# Designing an antibody against a bacterial ferredoxin domain

Let us begin with a lysine. It sits on a helix of our target, a 4Fe-4S ferredoxin-type domain-containing protein from Candidatus Schekmanbacteria, and offers both a long side chain to lean against and polar groups for hydrogen bonding.

Here is the target: MEAIPVKQTQIAILEDNCVGCGECVKYCPMSVFEVVNRKAVPIDQDICLECGTCIRNCPEKAIRIAGLDEEGITIKEQSHITH

And here is our starting antibody Fv: VH: QVQLPESGPRLVKPSETLSLTCSVSGESSLFRRYNWTWIRQHPGKGLEWIGNIIGSEFTNYSPSLKTRLTISIDTSKNQFYLRLNSATAADTAVYYCARKGGERRRKRGHYYGTVVWGQGTTVTVSS VL: DIVMTQSPLSLPVTPGEPASISCRSSQSLLVYNGYTFVDWYLQKPGQSPQLLIYLNSYRASGVPDRFSGSGSGTYFTLKISRVEAEDVGVYYCMQKLYIPHTFGQGTKVEIK

Backbone model:
């Protein structure tokens, strides 16, 4: 049985921007997010595969992921540096 | 073991509402954590994703069905529902419910892909 | 919508021989982190579909190691190294990167 290694993905929610619309919940293929008290919360950051879908679909641009730019695209130099 | 029996009328008249229930057994009420999905299969054809509900309230609908489709969930009854208004013969299909991923069960930094399917229920839309 | 196109649509096989099914997407499914959001399902006769391969190359629980998935971009392949009689049914690829999620049209595998 094979499994995907999980990462310690750093996800930040800009709470002043977030309106709790749930687009990140709807579009995340790994179900990383919930909405709690009208704000997005990354509840499973370590299963995030850094696809950037949530960033691209957030209408309030409230999501930042380390290693991804504001369009949810991998920042090439960071993703390739140490290995 | 989780089971997802689908139920509802097997015959629906044109223009009426197709309504199905997916009952969830053998699992806790952590519905917020799962992607609860409806998929259908037309006679002699392949599978068609029709929509889902995640976080017990957020829905995605296939664009071709969006204007007629409602997916909802009742966590107190461990059920989720499909309503498809203004049914036509083109809606005749086997309807499946499925539970996709979303569990917080991680094993030493690993994720295991999982999907649980219902047995399917045939709905015929005919006069 | 992303169209997933399978080939062949019908695949008669002899037990013990290898089989290969391809799936092509109408747009690139490339994610620069190396993960590919394509799953493979098998629907055996009279049964609900079951997950075989998730994220392109990972076998689901209980799936024999004769099944493997590979590919990237727009082209994906499911291989069965030695077909067994129990492997008959219809195989579907599915992409789950974009909403709506979309299936290929299916490949019917049957004993010839």
């Amino acid at each position: 049985m094979e499994a995907i290694p999980v990462k310690q993905t750093q996800i930040a929610i800009l709470e002043d921007n977030c309106v709790g619309c749930g687009e990140c919940v709807k579009y995340c293929p790994m179900s990383v997010f919930e909405v709690v008290n009208r704000k997005a919360v990354p509840i499973d950051q370590d299963i995030c595969l850094e696809c950037g879908t949530c960033i691209r679909n957030c209408p309030e641009k409230a999501i930042r992921i380390a290693g991804l730019d504001e369009e949810g695209i991998t920042i090439k130099e960071q993703s390739h540096i140490t290995h | 073991q989780v089971q997802l029996p689908e139920s509802g009328p097997r015959l629906v008249k044109p223009s009426e509402t197709l309504s199905l229930t997916c009952s969830v057994s053998g699992e806790s009420s952590l519905f917020r954590r799962y992607n609860w999905t409806w998929i259908r299969q037309h006679p002699g054809k392949g599978l068609e994703w029709i929509g889902n509900i995640i976080g017990s309230e957020f829905t995605n609908y296939s664009p071709s069905l969006k204007t007629r489709l409602t997916i909802s969930i009742d966590t107190s009854k461990n059920q989720f529902y499909l309503r498809l208004n203004s049914a036509t013969a083109a809606d005749t299909a086997v309807y499946y419910c499925a539970r996709k991923g979303g569990e917080r069960r991680r094993k030493r930094g690993h994720y295991y892909g999982t999907v649980v399917w219902g047995q399917g229920t045939t709905v015929t839309v005919s006069s | 919508d992303i169209v997933m196109t399978q080939s062949p649509l019908s695949l008669p096989v002899t037990p013990g021989e290898p089989a290969s099914i391809s799936c092509r997407s109408s747009q690139s499914l490339l994610v620069y982190n190396g993960y590919t959001f394509v799953d493979w399902y098998l629907q055996k006769p009279g049964q609900s579909p079951q997950l075989l391969i998730y994220l392109n190359s990972y076998r689901a629980s209980g799936v024999p190691d004769r099944f493997s998935g590979s590919g990237s971009g727009t082209y994906f392949t499911l291989k069965i190294s030695r077909v067994e009689a129990e492997d008959v049914g219809v195989y579907y690829c599915m992409q789950k990167l974009y909403i709506p999620h979309t299936f290929g049209q299916g490949t019917k595998v049957e004993i010839k």

Numbering runs sequentially along each chain. Every structure and binding outcome we discuss comes from computation rather than experiment.

Our lysine is target K26, and heavy CDR-H2 rests against it. Heavy CDR-H3 pairs with the backbone of the target's N-terminal segment, which light CDR-L2 also touches, while light CDR-L1 covers target P29, M30, L49 and C51. Each step alters the best design so far, the working design, and is compared with it.

Step 1. When heavy G109→R + G113→L is modeled, the complex is stabilized. In CDR-H3, the arginine keeps glycine's backbone hydrogen bond to target V6, and the leucine finds no lasting contact. Elsewhere, light R59 engages target E2 more fully. The local contacts do not explain the gain, though replacing flexible glycines may steady the loop. Both changes enter the working design.

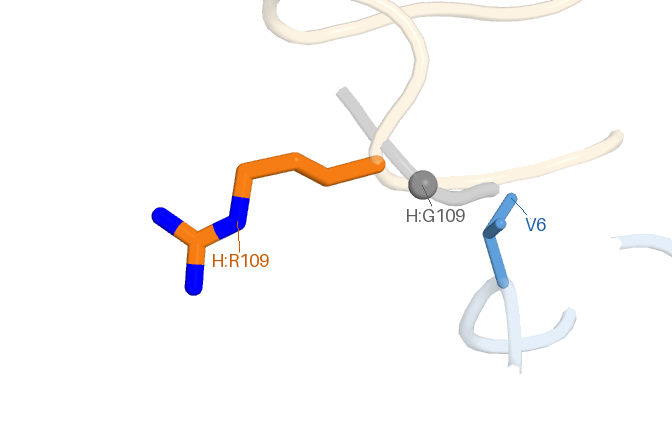
Heavy G109→R beside target V6, with the old residue gray, the new one orange and the target blue. Each close-up shows one of several predicted models, with close polar atoms joined by dashes; the text follows the consensus of the predictions, so the two can differ.

Step 2. Introduced into the binder, heavy F58→E + heavy N60→G + light R59→Y gives a predicted affinity that is severely compromised. Beforehand, heavy F58 lies against target G22, V25, K26 and V35, heavy N60 bonds to the target K26 backbone, and light R59 forms a salt bridge with target E2. The variant cannot be placed reliably, so we can neither read its contacts nor blame one change. We set it aside.

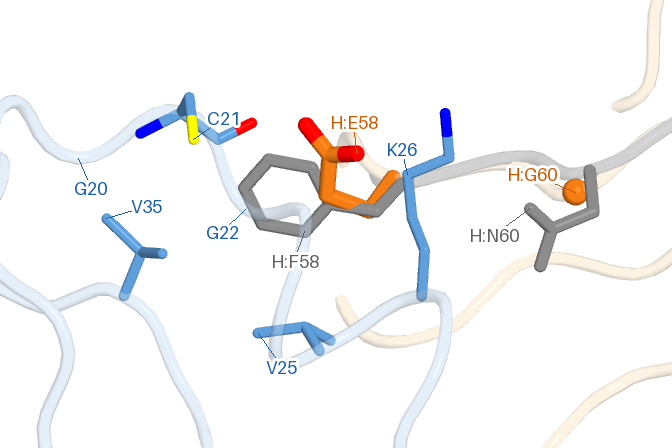
Heavy F58→E + N60→G, overlaid on the earlier design's pose, near target G22, V25, K26 and V35.

Step 3. Now heavy Y111→F, and its predicted consequence for complex formation: a gain. This CDR-H3 residue keeps its backbone bond to target I4 and its contacts with target M30 and I47, and now also presses against target I4 and L49. These neighbors are all hydrophobic, so a ring without a hydroxyl probably settles among them more easily. We carry it forward.

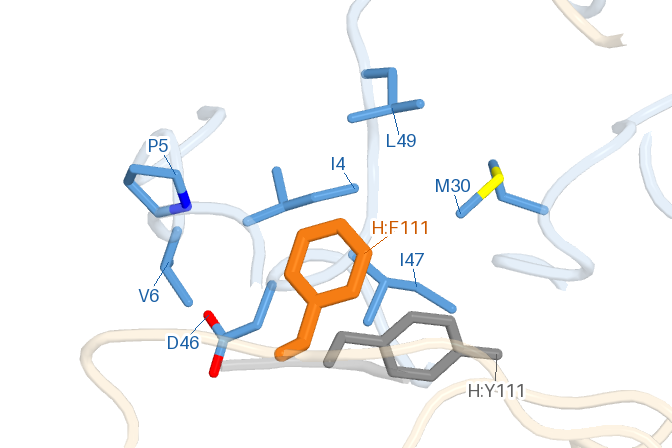
Heavy Y111→F among target I4, M30, I47 and L49.

Step 4. With heavy G102→H in place, the binder is expected to hold the target more tightly. Glycine in this part of CDR-H3 only grazes target I47, whereas histidine rests against it, plausibly filling unused space. Other contacts shift, with heavy F111 trading target L49 for V6. The histidine joins the working design.

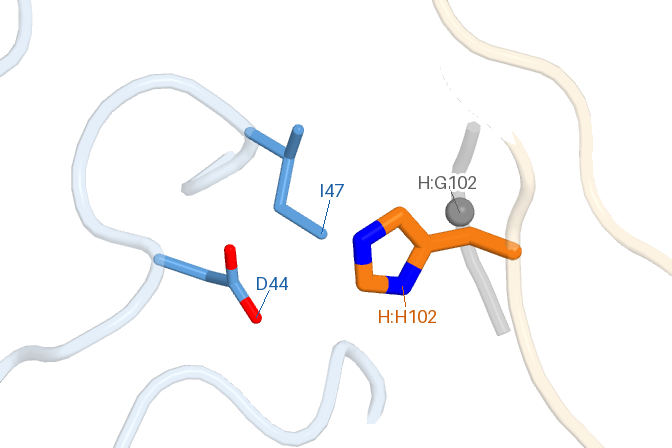
Heavy G102→H beside target D44 and I47.

Step 5. When we model heavy N60→Y, the complex is greatly destabilized. Tyrosine keeps asparagine's bond to the target K26 backbone, adds one to target G22 and reaches target V25. But notice the surroundings: heavy I54 and F58 lose target K26, and heavy R32 loses its bond to target V35. The larger ring seems to make its contacts at its neighbors' expense. Asparagine stays.

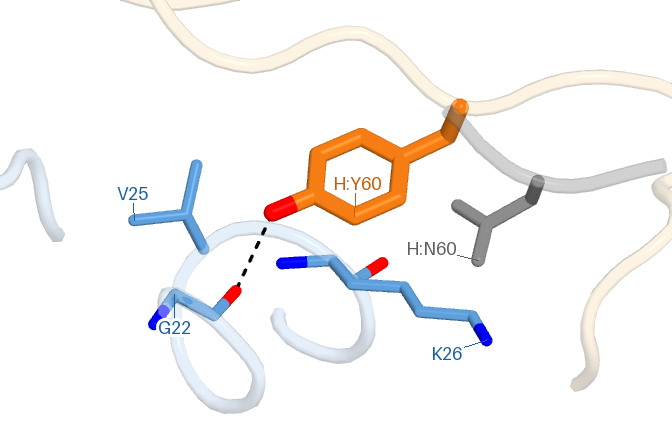
Heavy N60→Y with target G22, V25 and K26.

Step 6. Introduced into CDR-H3, heavy H110→S gives a computed affinity that is conserved. Histidine lies along target A3, I4 and P5, and serine scarcely reaches them. That packing apparently contributes little, perhaps because backbone bonds on either side already secure the segment. The working design keeps histidine.

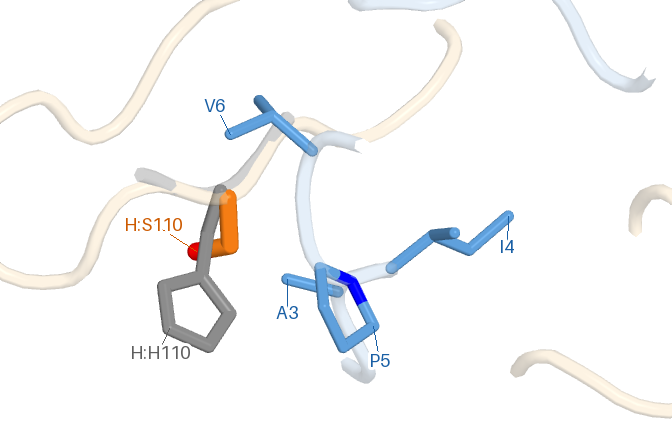
Heavy H110→S alongside target A3, I4, P5 and V6.

Step 7. Take light Y54→F, and its modeled consequence for binding: no real difference. Without its hydroxyl, this framework residue gives up a hydrogen bond to the target E2 backbone, but the ring still meets target I4. We can infer that the bond is dispensable. Tyrosine remains.

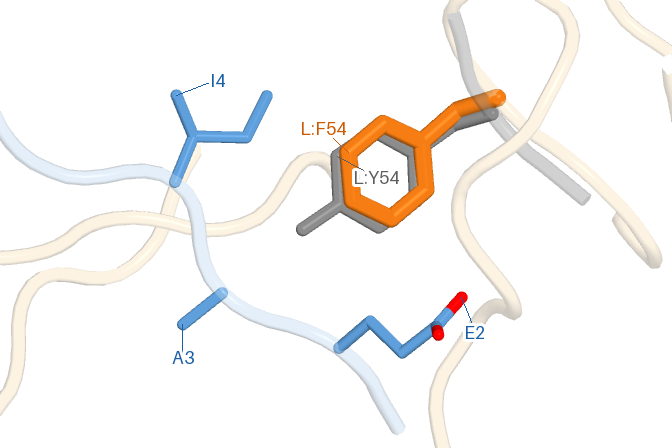
Light Y54→F near target E2, A3 and I4.

Step 8. Once light Y54→A + R59→Y is made, the binder is predicted to bind more loosely. Alanine loses the ring's contacts with target E2 and I4. In CDR-L2, the new tyrosine touches target M1 but forfeits arginine's salt bridge and hydrogen bonds to target E2. Either loss could loosen the hold on the N-terminal segment, and we keep neither change.

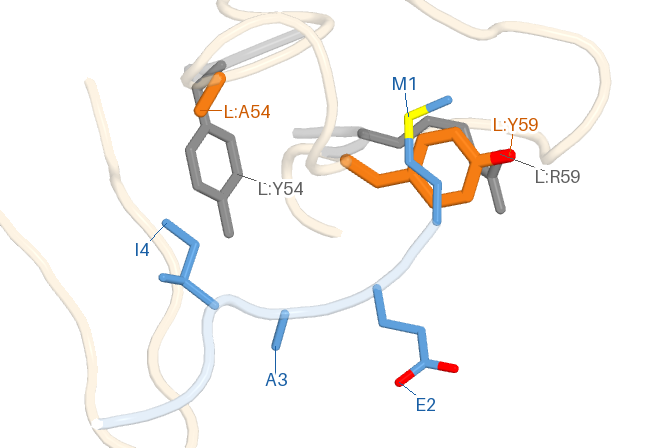
Light Y54→A + R59→Y around target M1, E2, A3 and I4.

Step 9. When light L55→I is modeled, the complex is essentially unaffected. This CDR-L2 position retains target L49 and picks up target I4. Both side chains are hydrophobic and equal in size, which may be why the added contact brings no clear benefit. We stay with leucine.

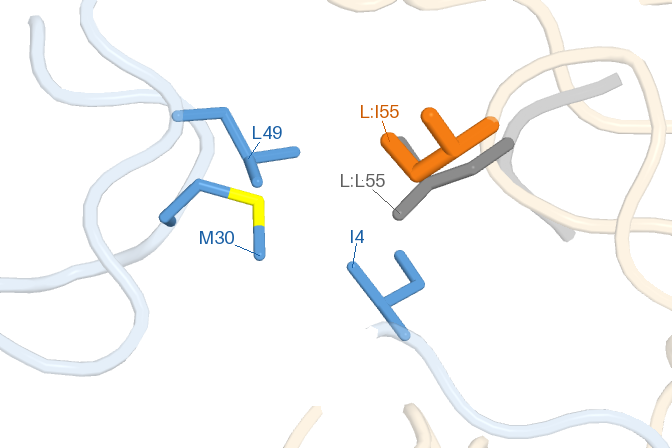
Light L55→I with target I4, M30 and L49.

Step 10. Placed in CDR-L2, light S61→G leaves the predicted affinity about where it was. Serine rests on target M1, while glycine hardly touches it. Chain ends are often mobile, so a small contact there may be worth little. The working design is unchanged.

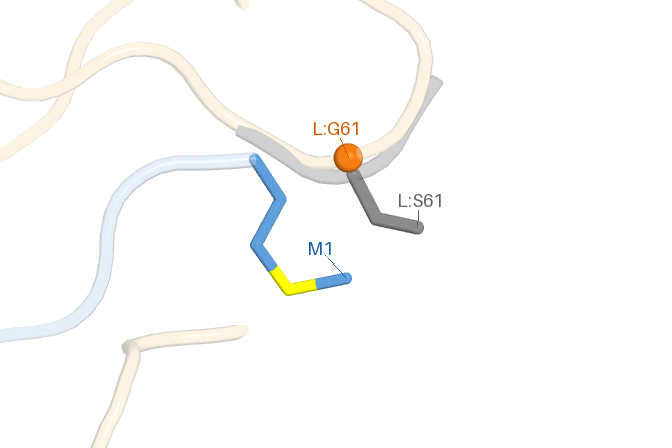
Light S61→G next to target M1.

Step 11. Consider light F37→L, and its computed effect on complex formation: little difference. The CDR-L1 phenylalanine spans target P29, M30, L49 and C51, whereas leucine retains only P29 and L49. A smaller hydrophobic side chain appears sufficient for this nonpolar patch, but offers no advantage, so phenylalanine stays.

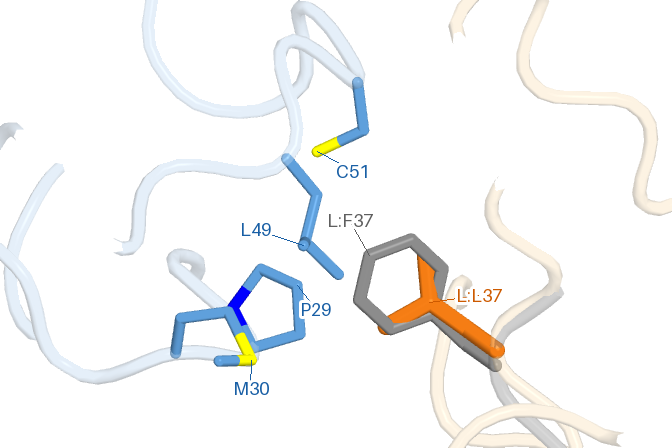
Light F37→L facing target P29, M30, L49 and C51.

Step 12. With heavy R108→P + light Y35→V in place, the binder is expected to bind much as before. The CDR-H3 arginine only skims target V6 and D46, so proline has little to lose. In CDR-L1, valine keeps target L49 but lets go of target I4. Meanwhile, heavy R109 gains a salt bridge to target D46, which may compensate. Neither change goes forward.

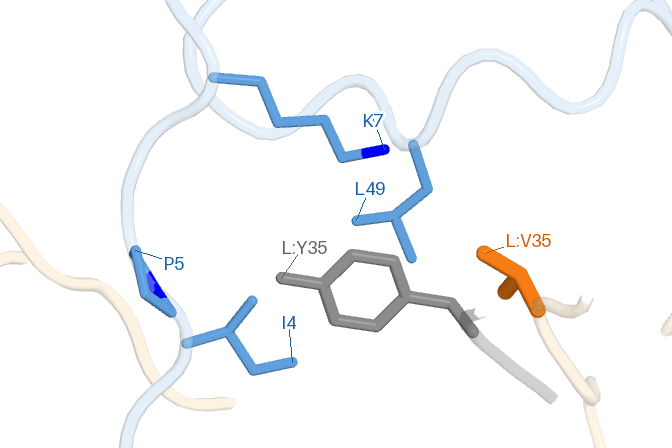
Light Y35→V near target I4, P5, K7 and L49.

Step 13. When we model light Y54→R + S57→Q + Y58→I, the complex is destabilized. Light R54 loses the tyrosine's hold on target E2 and I4. Light Q57, like serine, stays at the fringe of target E2, and light I58 preserves contact with target E2 and I4. The missing ring at light 54 is our natural suspect, as it is also absent in step 8, but neither step isolates it. We discard the set.

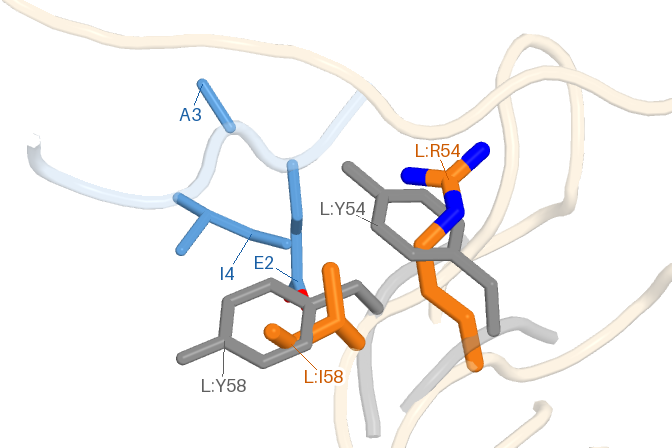
Light Y54→R + Y58→I beside target E2, A3 and I4.

Step 14. Introduced together, heavy R32→S + heavy H102→R + light A60→F gives a predicted affinity that is compromised. In CDR-H1, serine replaces a salt bridge to target E34 with a hydrogen bond and loses the bond to the target V35 backbone. Heavy R102 keeps target I47, adding a salt bridge to target D44 and a bond to the target S31 backbone. Light F60, like alanine, merely brushes target M1. The CDR-H1 losses may outweigh the additions, though we cannot separate them. The working design stands.

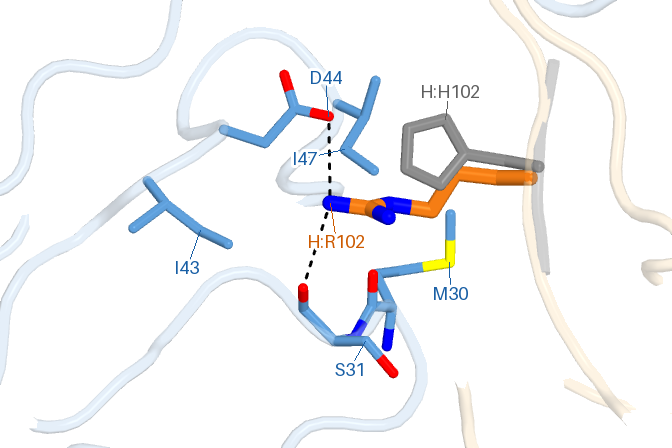
Heavy H102→R among target S31, D44 and I47.

Step 15. Now light V31→P + S57→K + Y58→R, and its predicted consequence for complex formation: a gain. Light R58 preserves tyrosine's packing against target E2 and I4 and adds a hydrogen bond to the target A3 backbone. Light K57 hardly reaches target E2, though extra positive charge may suit that acidic neighbor. In CDR-L1, proline gives up valine's contact with target C51, while light Y32 settles onto target L49 and C51. We carry all three forward, crediting none alone.

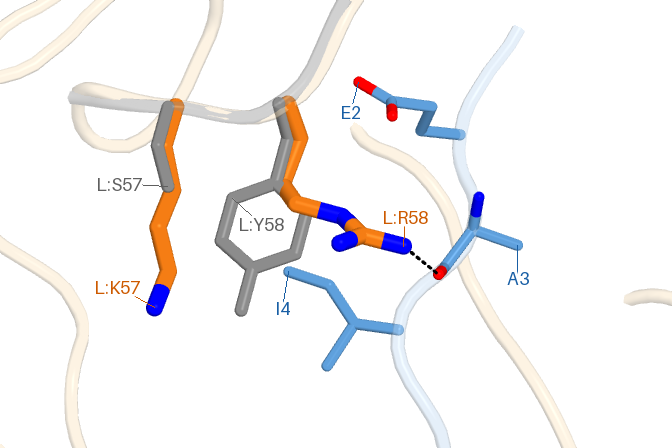
Light S57→K + Y58→R beside target E2, A3 and I4.

Step 16. Once heavy F58→Y is made, the binder is predicted to bind about as before. The CDR-H2 ring still covers target G22, V25, K26 and V35, although contact with target C21 lapses, as do hydrogen bonds from heavy R32 and T59. The site seems to tolerate a hydroxyl while the ring remains. We retain phenylalanine.

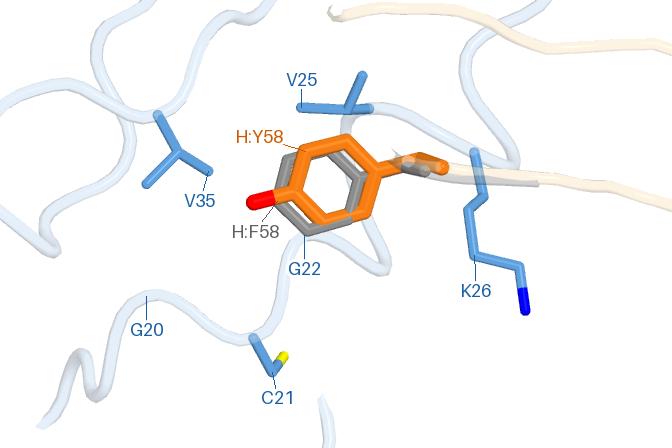
Heavy F58→Y with target C21, G22, V25, K26 and V35.

Step 17. When heavy F58→Q is modeled, the complex is strongly destabilized. Glutamine keeps target V25 and V35 but loses target C21, G22 and K26. Heavy I54 and T59 also release that lysine, and heavy R32 loses its bond to target V35. A flexible, polar side chain apparently cannot replace a broad aromatic face, which may also bear on step 2. Phenylalanine stays.

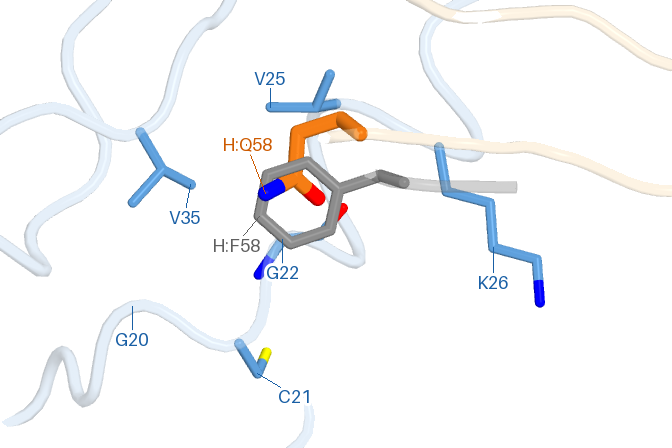
Heavy F58→Q with target C21, G22, V25, K26 and V35.

Step 18. Introduced into CDR-L2, light A60→G gives a computed affinity that is conserved. Both residues only graze target M1, so removing the methyl group probably costs little. Elsewhere, heavy H102 takes over contact with target M30 from heavy L113. We keep alanine.

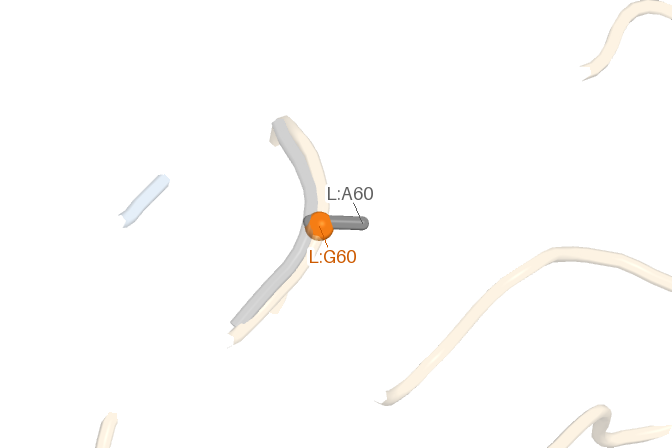
Light A60→G, with no target residue near enough to be drawn.

Our best design is therefore the one from step 15, predicted to bind far better than the start, with a confidently modeled interface. It carries heavy G102→H + G109→R + Y111→F + G113→L and light V31→P + S57→K + Y58→R.

Here is its sequence: VH: QVQLPESGPRLVKPSETLSLTCSVSGESSLFRRYNWTWIRQHPGKGLEWIGNIIGSEFTNYSPSLKTRLTISIDTSKNQFYLRLNSATAADTAVYYCARKGHERRRKRRHFYLTVVWGQGTTVTVSS VL: DIVMTQSPLSLPVTPGEPASISCRSSQSLLPYNGYTFVDWYLQKPGQSPQLLIYLNKRRASGVPDRFSGSGSGTYFTLKISRVEAEDVGVYYCMQKLYIPHTFGQGTKVEIK

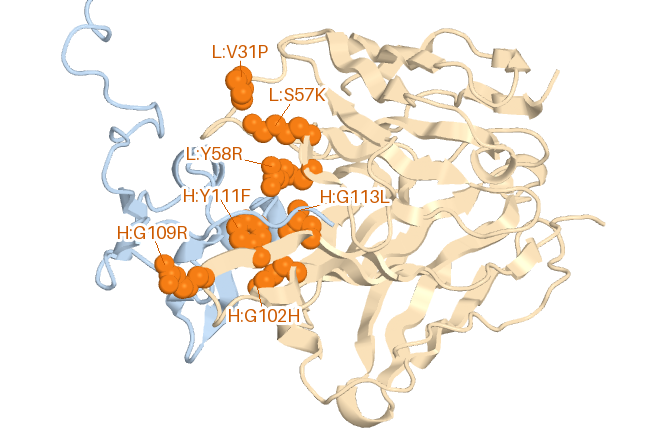
The whole final complex, with the target pale blue, the binder pale orange and side chains that differ from the start as orange spheres.

So what does this target want? Around target K26, the predictions favor an aromatic ring at heavy 58 and a compact asparagine at heavy 60. In CDR-H3, they favor phenylalanine at heavy 111 against target I4, M30 and I47, and histidine at heavy 102 against target I47. Heavy R109 and L113 are favored as a pair, with the loop's backbone bonds to target I4 and V6 intact.

Near target E2 and I4, the favored designs keep a ring at light 54 and arginine at light 59, and add light K57 and R58 together with light P31. They also keep heavy R32 opposite target E34. These preferences rest on combined changes, so we hold them more cautiously. Heavy 110 and light 37, 55, 60 and 61 tolerate the substitutions tried.

Above all, the predictions argue against a polar, nonaromatic side chain at heavy 58 and a bulky ring at heavy 60, each of which disturbs the packing around the lysine where we began.